Fitting a nanobody to a Mycoplasmatota thioredoxin

This site on a Mycoplasmatota thioredoxin offers mostly nonpolar side chains, along with glycines and lysines. A binder must cover the oily surface closely without crowding it or stranding polar groups away from water. Here the binder is a nanobody (VHH). All structures and outcomes below are computed, and none has been measured.

Target sequence: MTVINSSQEFKKTLEENERVLVDFYADWCGPCKMMAPLFEQASKEVTGVTFAKLNVDVVAEVAQEFQIFSIPTTIAFLKGKMVGQPTPGFMPKEQIIKLANTLKSE

Starting nanobody: QVQLQESGGGLVQPGGSLRLSCAASGLTGDYYLMSWYRQAPGKERELVATTDNLGLYIQYADSVKGRFTISRDNAKNTVSLQMNSLKPEDTAVYYCNLGELVDGEVDEYWGQGTQVTVSS

Here is the predicted structure of the unmutated complex.
């Protein structure tokens, strides 16, 4: 699990990793707290994808860039580019794994 | 031990309505999400709707927005799904799901499922 604490770390994470799944969250967010351990479990079950988390209160400029209007929101990146649309809302582990695996079938 | 009891499935004509119910017992945590999922034959299970026990969070799948309404009765630890304007593509087994946050960990529970069939 990669923790992104700045815009610079966000850019570096996308530059250094081909397949990245980012969980946008906040500490005050109940459904985010519910999803966090499932996201961690998925990260241990899926190889070849970098799982990262970004606190929207810490790295607000990245959250604004991607127009994060609700949390949790999950964004998939392939070779530094967003794939598909942001996925707003809570996801169970099976859906997190499915989303991560879509990055591996390119 | 948390237990989930679903009810309310059945056979209905297109354009009809059904109301699903899911009652939870054995809860020990202060925060939980209750969700409805559905799975049609040969398809993957998908999230339909979610709400929390505080009434602060509601989420719907795009395919059901405006037709389905999730609601809760905290006195009975019950969540309901009102399904209006039903279509044949809503035919599936509907599952209640509960995630309970206990000491920073999530315990997840699934109901047995209830069949919804929309057919003329």
């Amino acid at each position: 699990m990669t923790v992104i604490n700045s815009s610079q770390e966000f850019k570096k994470t996308l530059e250094e990793n081909e397949r990245v799944l980012v969980d946008f969250y906040a500490d005050w967010c109940g459904p985010c707290k519910m999803m966090a351990p499932l996201f961690e479990q998925a990260s241990k079950e899926v190889t070849g994808v970098t799982f990262a988390k970004l606190n929207v209160d810490v790295v607000a400029e990245v959250a604004q860039e991607f127009q994060i209007f609700s949390i949790p929101t999950t964004i998939a990146f392939l070779k530094g580019k967003m794939v598909g649309q942001p996925t707003p809302g809570f996801m169970p582990k099976e859906q997190i794994i499915k989303l991560a695996n879509t990055l591996k079938s390119e | 031990q948390v237990q989930l009891q679903e009810s309310g499935g059945g056979l209905v004509q297109p354009g009809g309505s059904l109301r699903l119910s899911c009652a939870a017992s054995g809860l020990t945590g202060d925060y939980y999400l209750m969700s409805w999922y559905r799975q049609a034959p040969g398809k993957e299970r998908e999230l339909v709707a979610t709400t929390d026990n505080l009434g602060l969070y509601i989420q719907y799948a795009d395919s059901v927005k405006g037709r389905f309404t999730i609601s809760r009765d905290n006195a009975k630890n019950t969540v309901s799904l009102q399904m209006n304007s039903l279509k044949p593509e809503d035919t599936a087994v509907y599952y209640c799901n509960l995630g309970e946050l206990v000491d920073g960990e999530v315990d997840e529970y699934w109901g047995q499922g209830t069949q919804v069939t929309v057919s003329s």

Residues are numbered sequentially along each chain, not by an antibody scheme. The site comprises the target's G30, P31, K33, M34, P37, L38 and K98 in helices, and G89, F90 and P92 in loops. Every replacement is in the binder. Each mutant is compared with the parent sequence, the best design so far, and takes its place only when stated.

1. The binder's Y31, in CDR1, rests on target G30 and M34, while its Y57, in CDR2, covers target P31 and hydrogen-bonds to the backbone of target F90. What follows from Y31D with Y57T? Predicted affinity is far lower, and the model cannot place the mutant with confidence. Losing both rings and putting a charge beside methionine probably strips away nonpolar cover, though either replacement could be responsible.

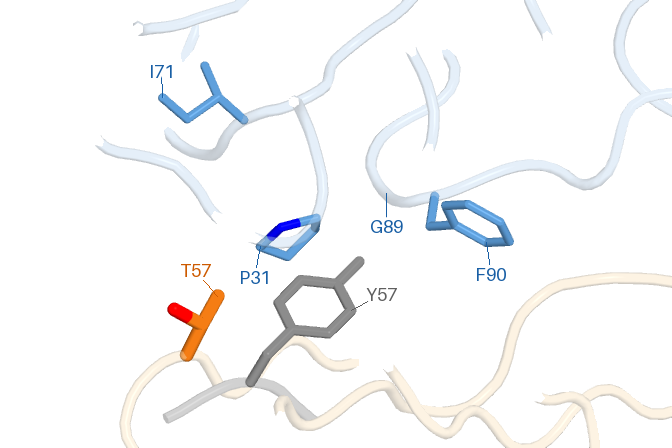
Y57T is shown near target P31, I71, G89 and F90, with the old side chain gray, the new one orange and target residues blue, as in all the close-ups. These views use one predicted model apiece and draw its polar contacts as dashes; a bond that most other predictions lack is treated as absent in the text.

2. In CDR1, Y32 only grazes target M34. How does Y32L fare alongside Y57L, which removes the tyrosine contacting target P31 and F90? Computed binding is about unchanged. Binder L32 makes no lasting contact. L57 still covers P31 without the hydrogen bond, and binder Q59 now leans on F90. That bond seems dispensable when nonpolar contact remains.

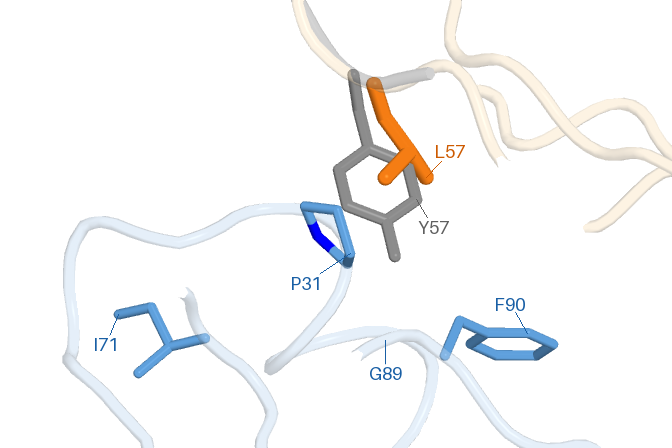
Y57L is shown with target P31, I71, G89 and F90.

3. G99, in CDR3, hardly reaches target M34, whereas Y31 lies against target G30 and M34. What do Y31L and G99N do together? Predicted affinity stays level. Leucine keeps the tyrosine's partners, asparagine meets target M34 and F90, and binder V106 reaches target L38, but binder Q59 loses its hydrogen bond to the F90 backbone. The gains and the loss may cancel.

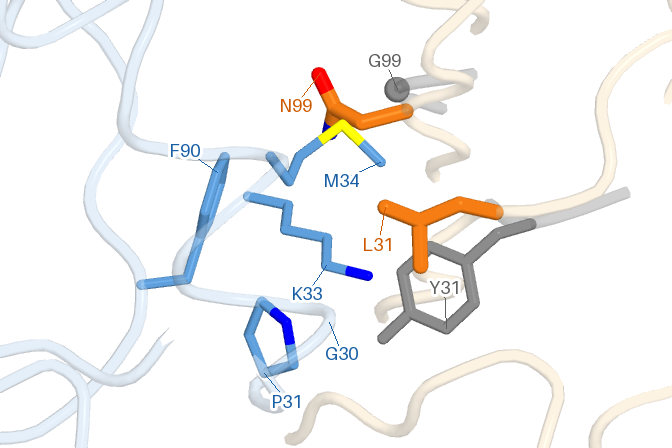
Y31L and G99N appear with target G30, P31, K33, M34 and F90.

4. L101, in CDR3, lies against target K33 and M34, and Y57 spans target P31 and the F90 backbone. What happens with Y57S and L101W? This mutant is expected to be a much weaker binder, and no reliable arrangement emerges. Serine may leave P31 bare, or tryptophan may be too bulky; the pair cannot distinguish these explanations.

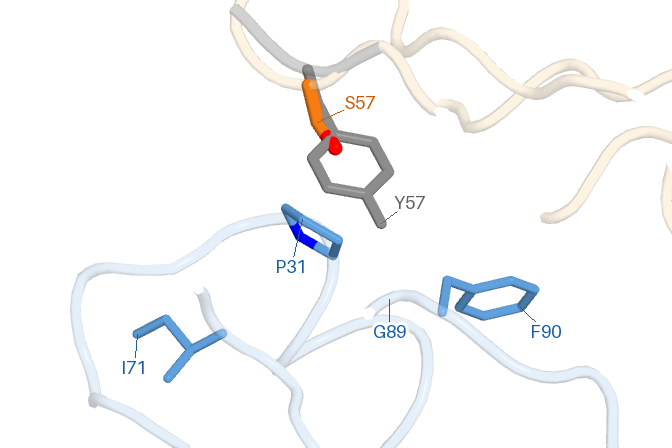
Y57S, laid onto the earlier design's pose, is shown with target P31, I71, G89 and F90.

5. The binder's L33, in CDR1, nestles among target P31, M34 and F90, and G99 just brushes M34. How does enlarging both, with L33W and G99A, turn out? The pair is computed to be strongly unfavorable, leaving the binding geometry uncertain. Crowding by tryptophan is a plausible cause, although the alanine is not tested alone.

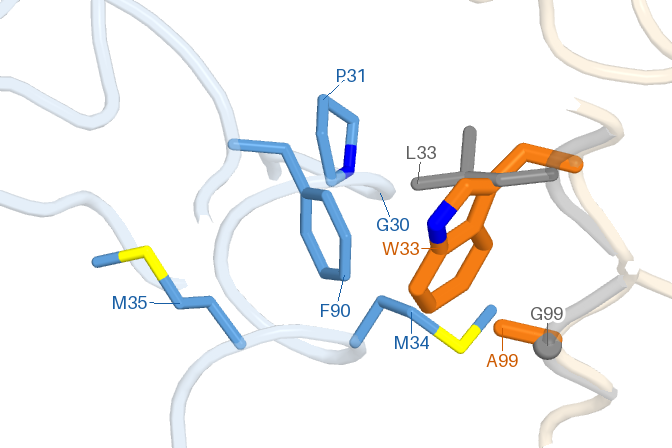
L33W and G99A, laid onto the earlier design's pose, appear with target G30, P31, M34, M35 and F90.

6. G104, in CDR3, has no steady partner on the target. What comes of combining G104E with L33F, at the leucine touching target P31, M34 and F90? Computed binding goes down sharply, with no trustworthy placement. The ring might fit poorly, or glutamate might disturb a loop that relies on glycine's flexibility.

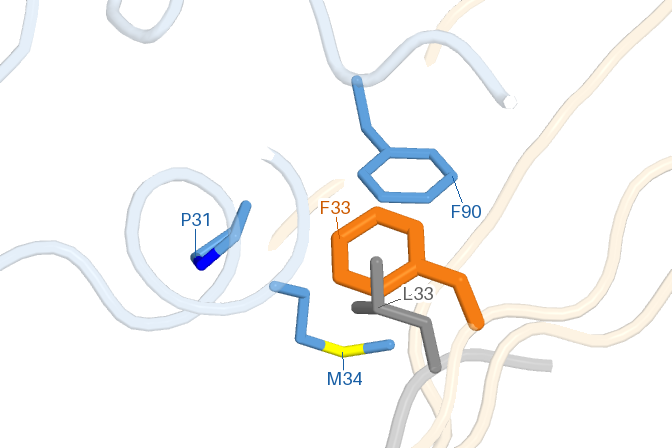
L33F is shown with target P31, M34 and F90.

7. What does G99L do by itself, at the CDR3 glycine that scarcely touches target M34? It is predicted to boost binding, and this mutant becomes the parent sequence. Leucine settles against target M34 and F90, and binder Q59 also gains side-chain contact with F90. The likely benefit is a gap filled with nonpolar atoms. Asparagine reaches the same partners in mutant 3 without a net gain, perhaps because it is polar or because Y31L accompanies it.

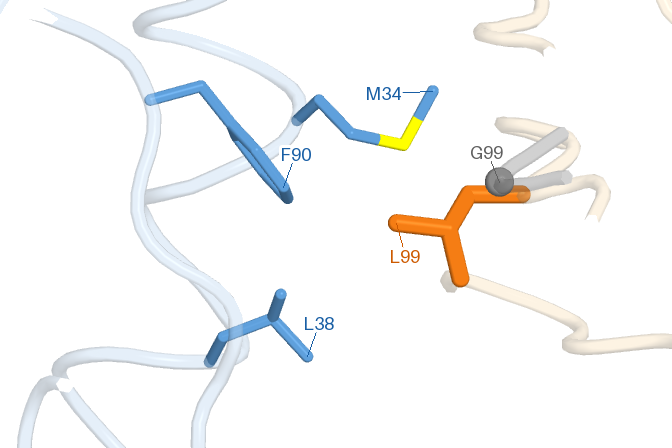
G99L is shown with target M34, L38 and F90.

8. Neither G29 in CDR1 nor L54 in CDR2 stays in contact with the target. What is the effect of G29A with L54P? Predicted affinity is higher, and both replacements join the parent sequence. Neither new residue holds a contact, so the interface does not explain the gain. Alanine and proline restrict backbone motion and might steady the loops.

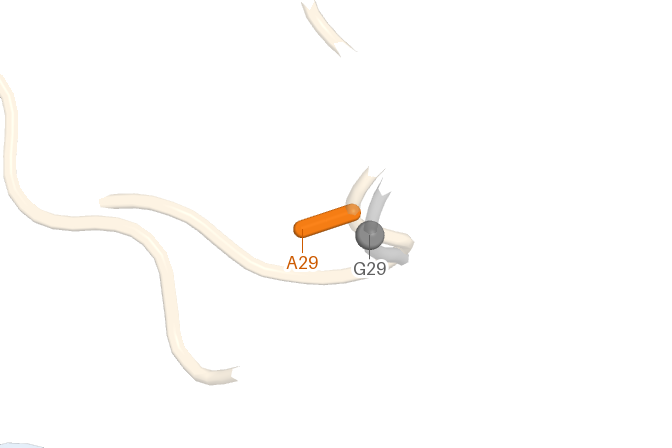
G29A is shown with no target residue close enough to draw.

9. Binder L33 now rests on target M34 and F90, and L101 on target K33 and M34. How do L33Y and L101Y perform? They are predicted to diminish binding greatly, and the model finds no dependable complex. Rigid rings with hydroxyl tips may not fit where the leucines flank M34, but their separate effects are unknown.

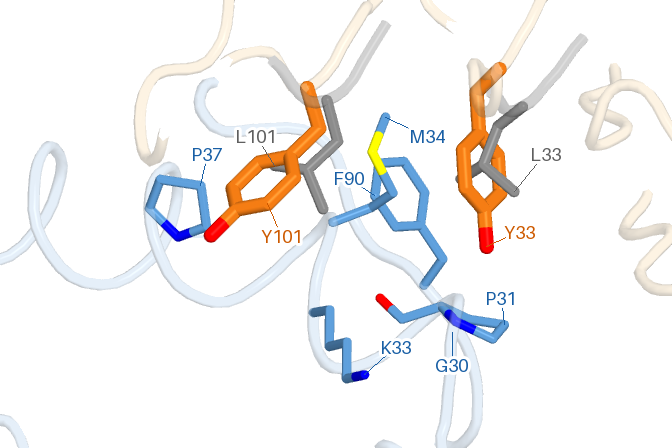
L33Y and L101Y appear with target G30, P31, K33, M34, P37 and F90.

10. D52 and L56, both in CDR2, lack steady target contacts. What do D52E and L56G bring? This mutant is expected to be a stronger binder and becomes the parent sequence. The longer glutamate skims target G30 and P31, G56 has no steady partner, and binder Y57 gives up some packing on target F90. These contacts explain little; extra reach or a more comfortable loop shape could be responsible.

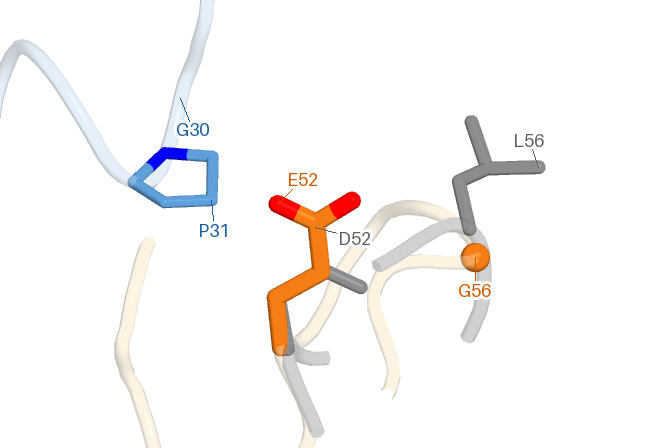
D52E and L56G are shown with target G30 and P31.

11. With binder L33 on target M34 and F90, and Y57 on target P31 and the F90 backbone, what results from L33F plus Y57H? Predicted affinity is much lower, and the mutant's position on the target is unresolved. Histidine is smaller and more polar than tyrosine and may cover P31 poorly, though phenylalanine could contribute.

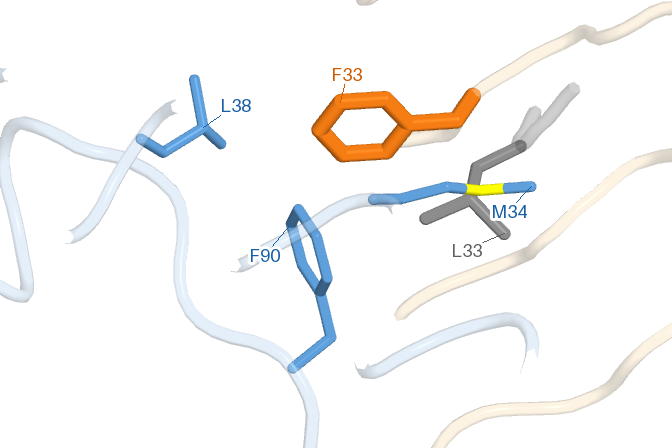
L33F appears with target M34, L38 and F90.

12. At the same positions, which contact target M34, F90 and P31 between them, how does L33K with Y57L fare? Computed binding goes down steeply, and no convincing complex forms in the model. Since Y57L is tolerated in mutant 2, albeit in an earlier background, suspicion falls on the lysine, whose charge would be costly to bury between methionine and phenylalanine.

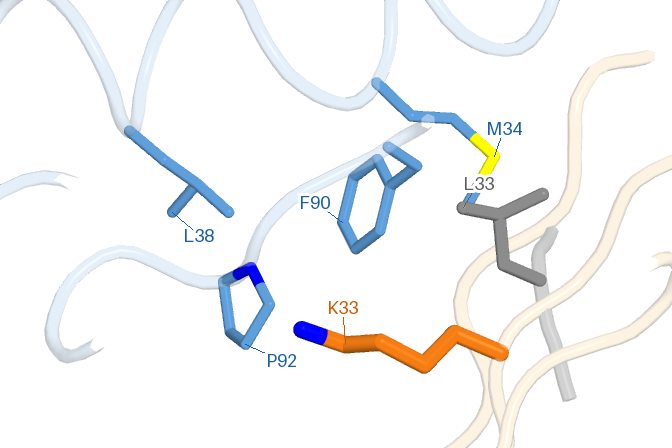
L33K is shown with target M34, L38, F90 and P92.

13. In CDR1, Y32 brushes target M34 while L33 presses on M34 and F90. What happens with Y32N and L33F? Predicted affinity barely moves. N32 remains peripheral, and F33 contacts target P31, M34 and F90. The binder's L47 gains contact with target P92, and its Y57 with F90. Phenylalanine can therefore fit, suggesting that the losses in mutants 6 and 11 depend on the accompanying replacements or background.

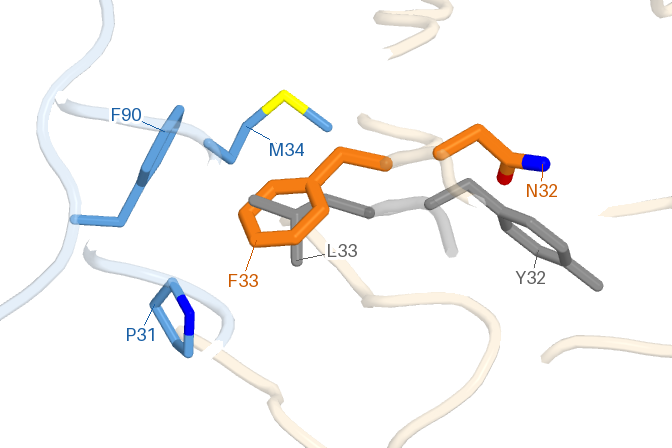
L33F and Y32N appear with target P31, M34 and F90.

14. V106, in CDR3, lies along target M34, P37 and L38, and Y57 covers target P31 while bonding to the F90 backbone. What do Y57W and V106L achieve? The pair is computed to be roughly neutral. Tryptophan lies on P31 and F90 without the hydrogen bond, while leucine keeps P37 and L38 but leaves M34. Both positions seem to accept another nonpolar shape.

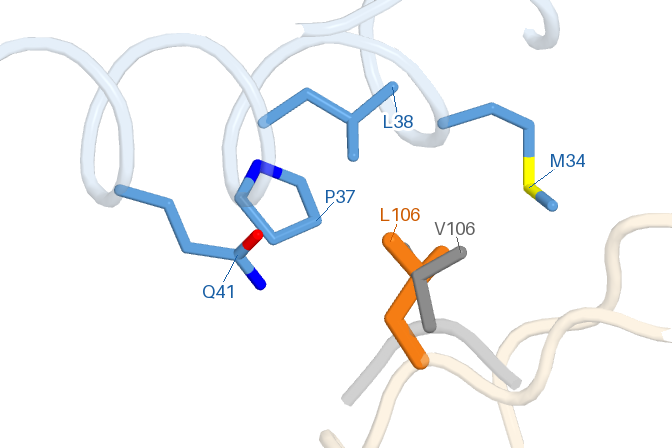
V106L is shown with target M34, P37, L38 and Q41.

15. Y31 rests on target G30 and M34, and G104 now lightly touches target P37. How does Y31N with G104M compare? It is expected to be a weaker binder. N31 only skims M34, and M104 still hardly meets P37. Binder E52 moves onto target G30, but binder L99 and V106 both lose M34. Reduced cover of that methionine is a likely cause, consistent with leucine being tolerated at binder position 31.

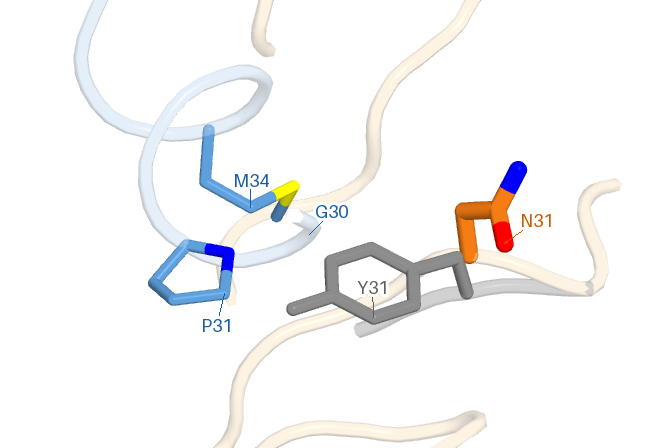
Y31N appears with target G30, P31 and M34.

16. Binder E52 makes only glancing contact with target G30 and P31. What does E52L do alone? It is computed to be highly unfavorable. Leucine lies against target G30, P31 and M34, and binder Y31 reaches target K33, yet binder L99 and V106 come away from M34. The new local contacts may shift the nanobody at the expense of its CDR3 fit.

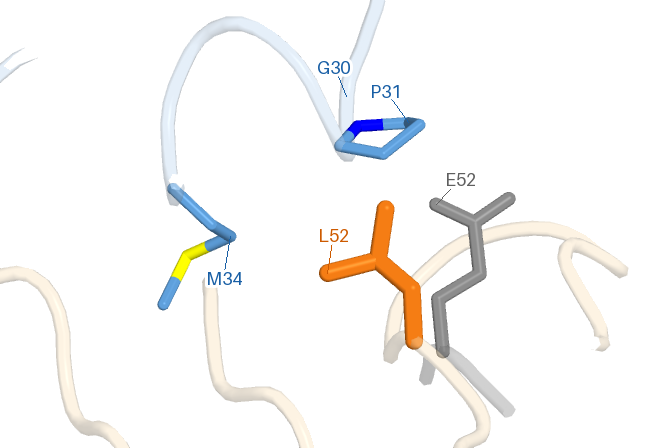
E52L is shown with target G30, P31 and M34.

17. What follows when L33P and Y57I replace the leucine on target M34 and F90 and the tyrosine on target P31 and the F90 backbone? Predicted affinity is far lower, with no credible placement. Proline may distort the binder's backbone, and isoleucine, branched close to the main chain, may cover P31 less well than leucine does. Neither effect is isolated.

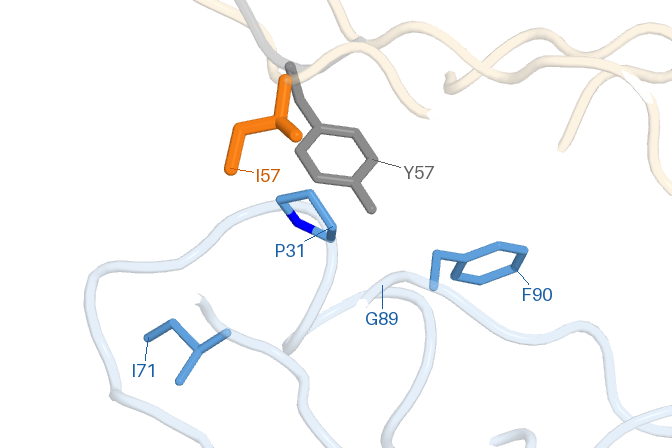
Y57I, laid onto the earlier design's pose, appears with target P31, I71, G89 and F90.

18. How does E52H fare, in place of the glutamate that skims target G30 and P31? It is predicted to diminish binding severely. Histidine sits on P31 and binder Y57 gains packing on target F90, but the binder's framework Y37 loses target P92, and its V106 loses target L38. As with leucine, pressing closer here seems to unseat contacts elsewhere; losing the negative charge may also matter.

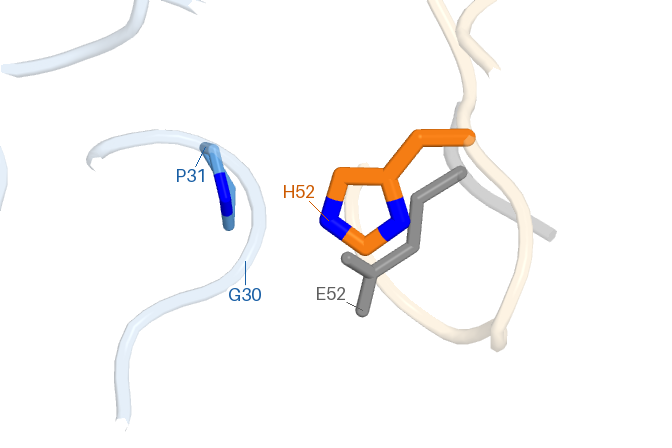
E52H is shown with target G30 and P31.

19. Y32 still has only a faint contact with target M34. What does Y32I change? Computed binding is essentially the same. Isoleucine is just as peripheral, which probably explains why this position also accepts leucine and asparagine.

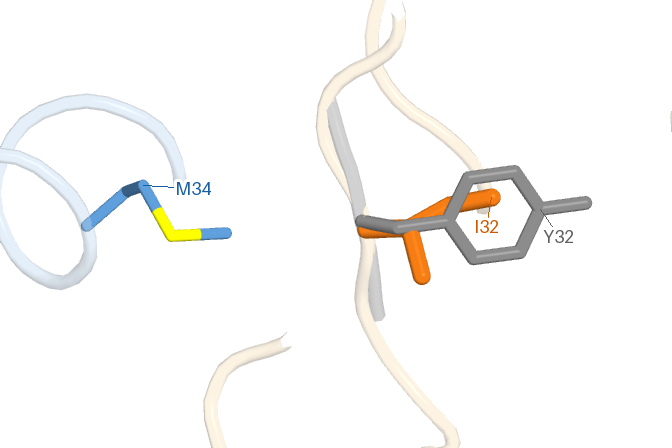
Y32I appears with target M34.

The best design overall is mutant 10, which carries G29A, D52E, L54P, L56G and G99L. Its predicted affinity is far higher than that of the starting nanobody, and its interface is modelled with confidence.

Final nanobody: QVQLQESGGGLVQPGGSLRLSCAASGLTADYYLMSWYRQAPGKERELVATTENPGGYIQYADSVKGRFTISRDNAKNTVSLQMNSLKPEDTAVYYCNLLELVDGEVDEYWGQGTQVTVSS

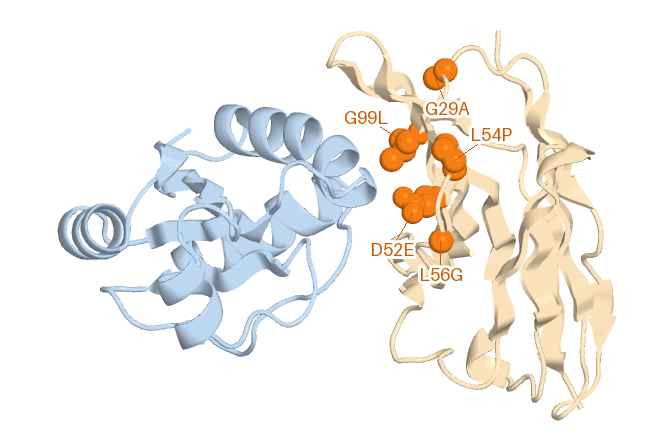
The whole final complex has the target in pale blue and the binder in pale orange, with side chains that differ from the start as orange spheres.

The predictions favor close nonpolar cover of the target's M34 and F90. Binder L33 and L99 contact both, while binder Y31, L101 and V106 surround M34 and extend to target G30, K33, P37 and L38. Leucine at 99 is the only improvement traced to a single replacement. Position 31 appears to need a sizable nonpolar side chain, and position 33 suits leucine or, in some settings, phenylalanine.

On the target's P31, the predictions favor tyrosine, leucine or tryptophan at binder position 57. The final design also has hydrogen bonds from binder Y57 and Q59 to the target's F90 backbone, and its framework places Y37 on target P92 and E44 in a salt bridge with target K98; Q59, Y37 and E44 are never varied. Glutamate is favored at binder position 52, position 32 is permissive, and A29, P54 and G56 are worth keeping, although their individual contributions are unknown.

The clearest replacements to avoid are leucine and histidine at binder position 52. Less certainly, because they come only in pairs, the predictions disfavor small polar residues at binder positions 31 and 57, isoleucine at 57, lysine, proline, tyrosine or tryptophan at 33, and large rings at 101. An added contact appears useful only if the rest of the nanobody stays seated.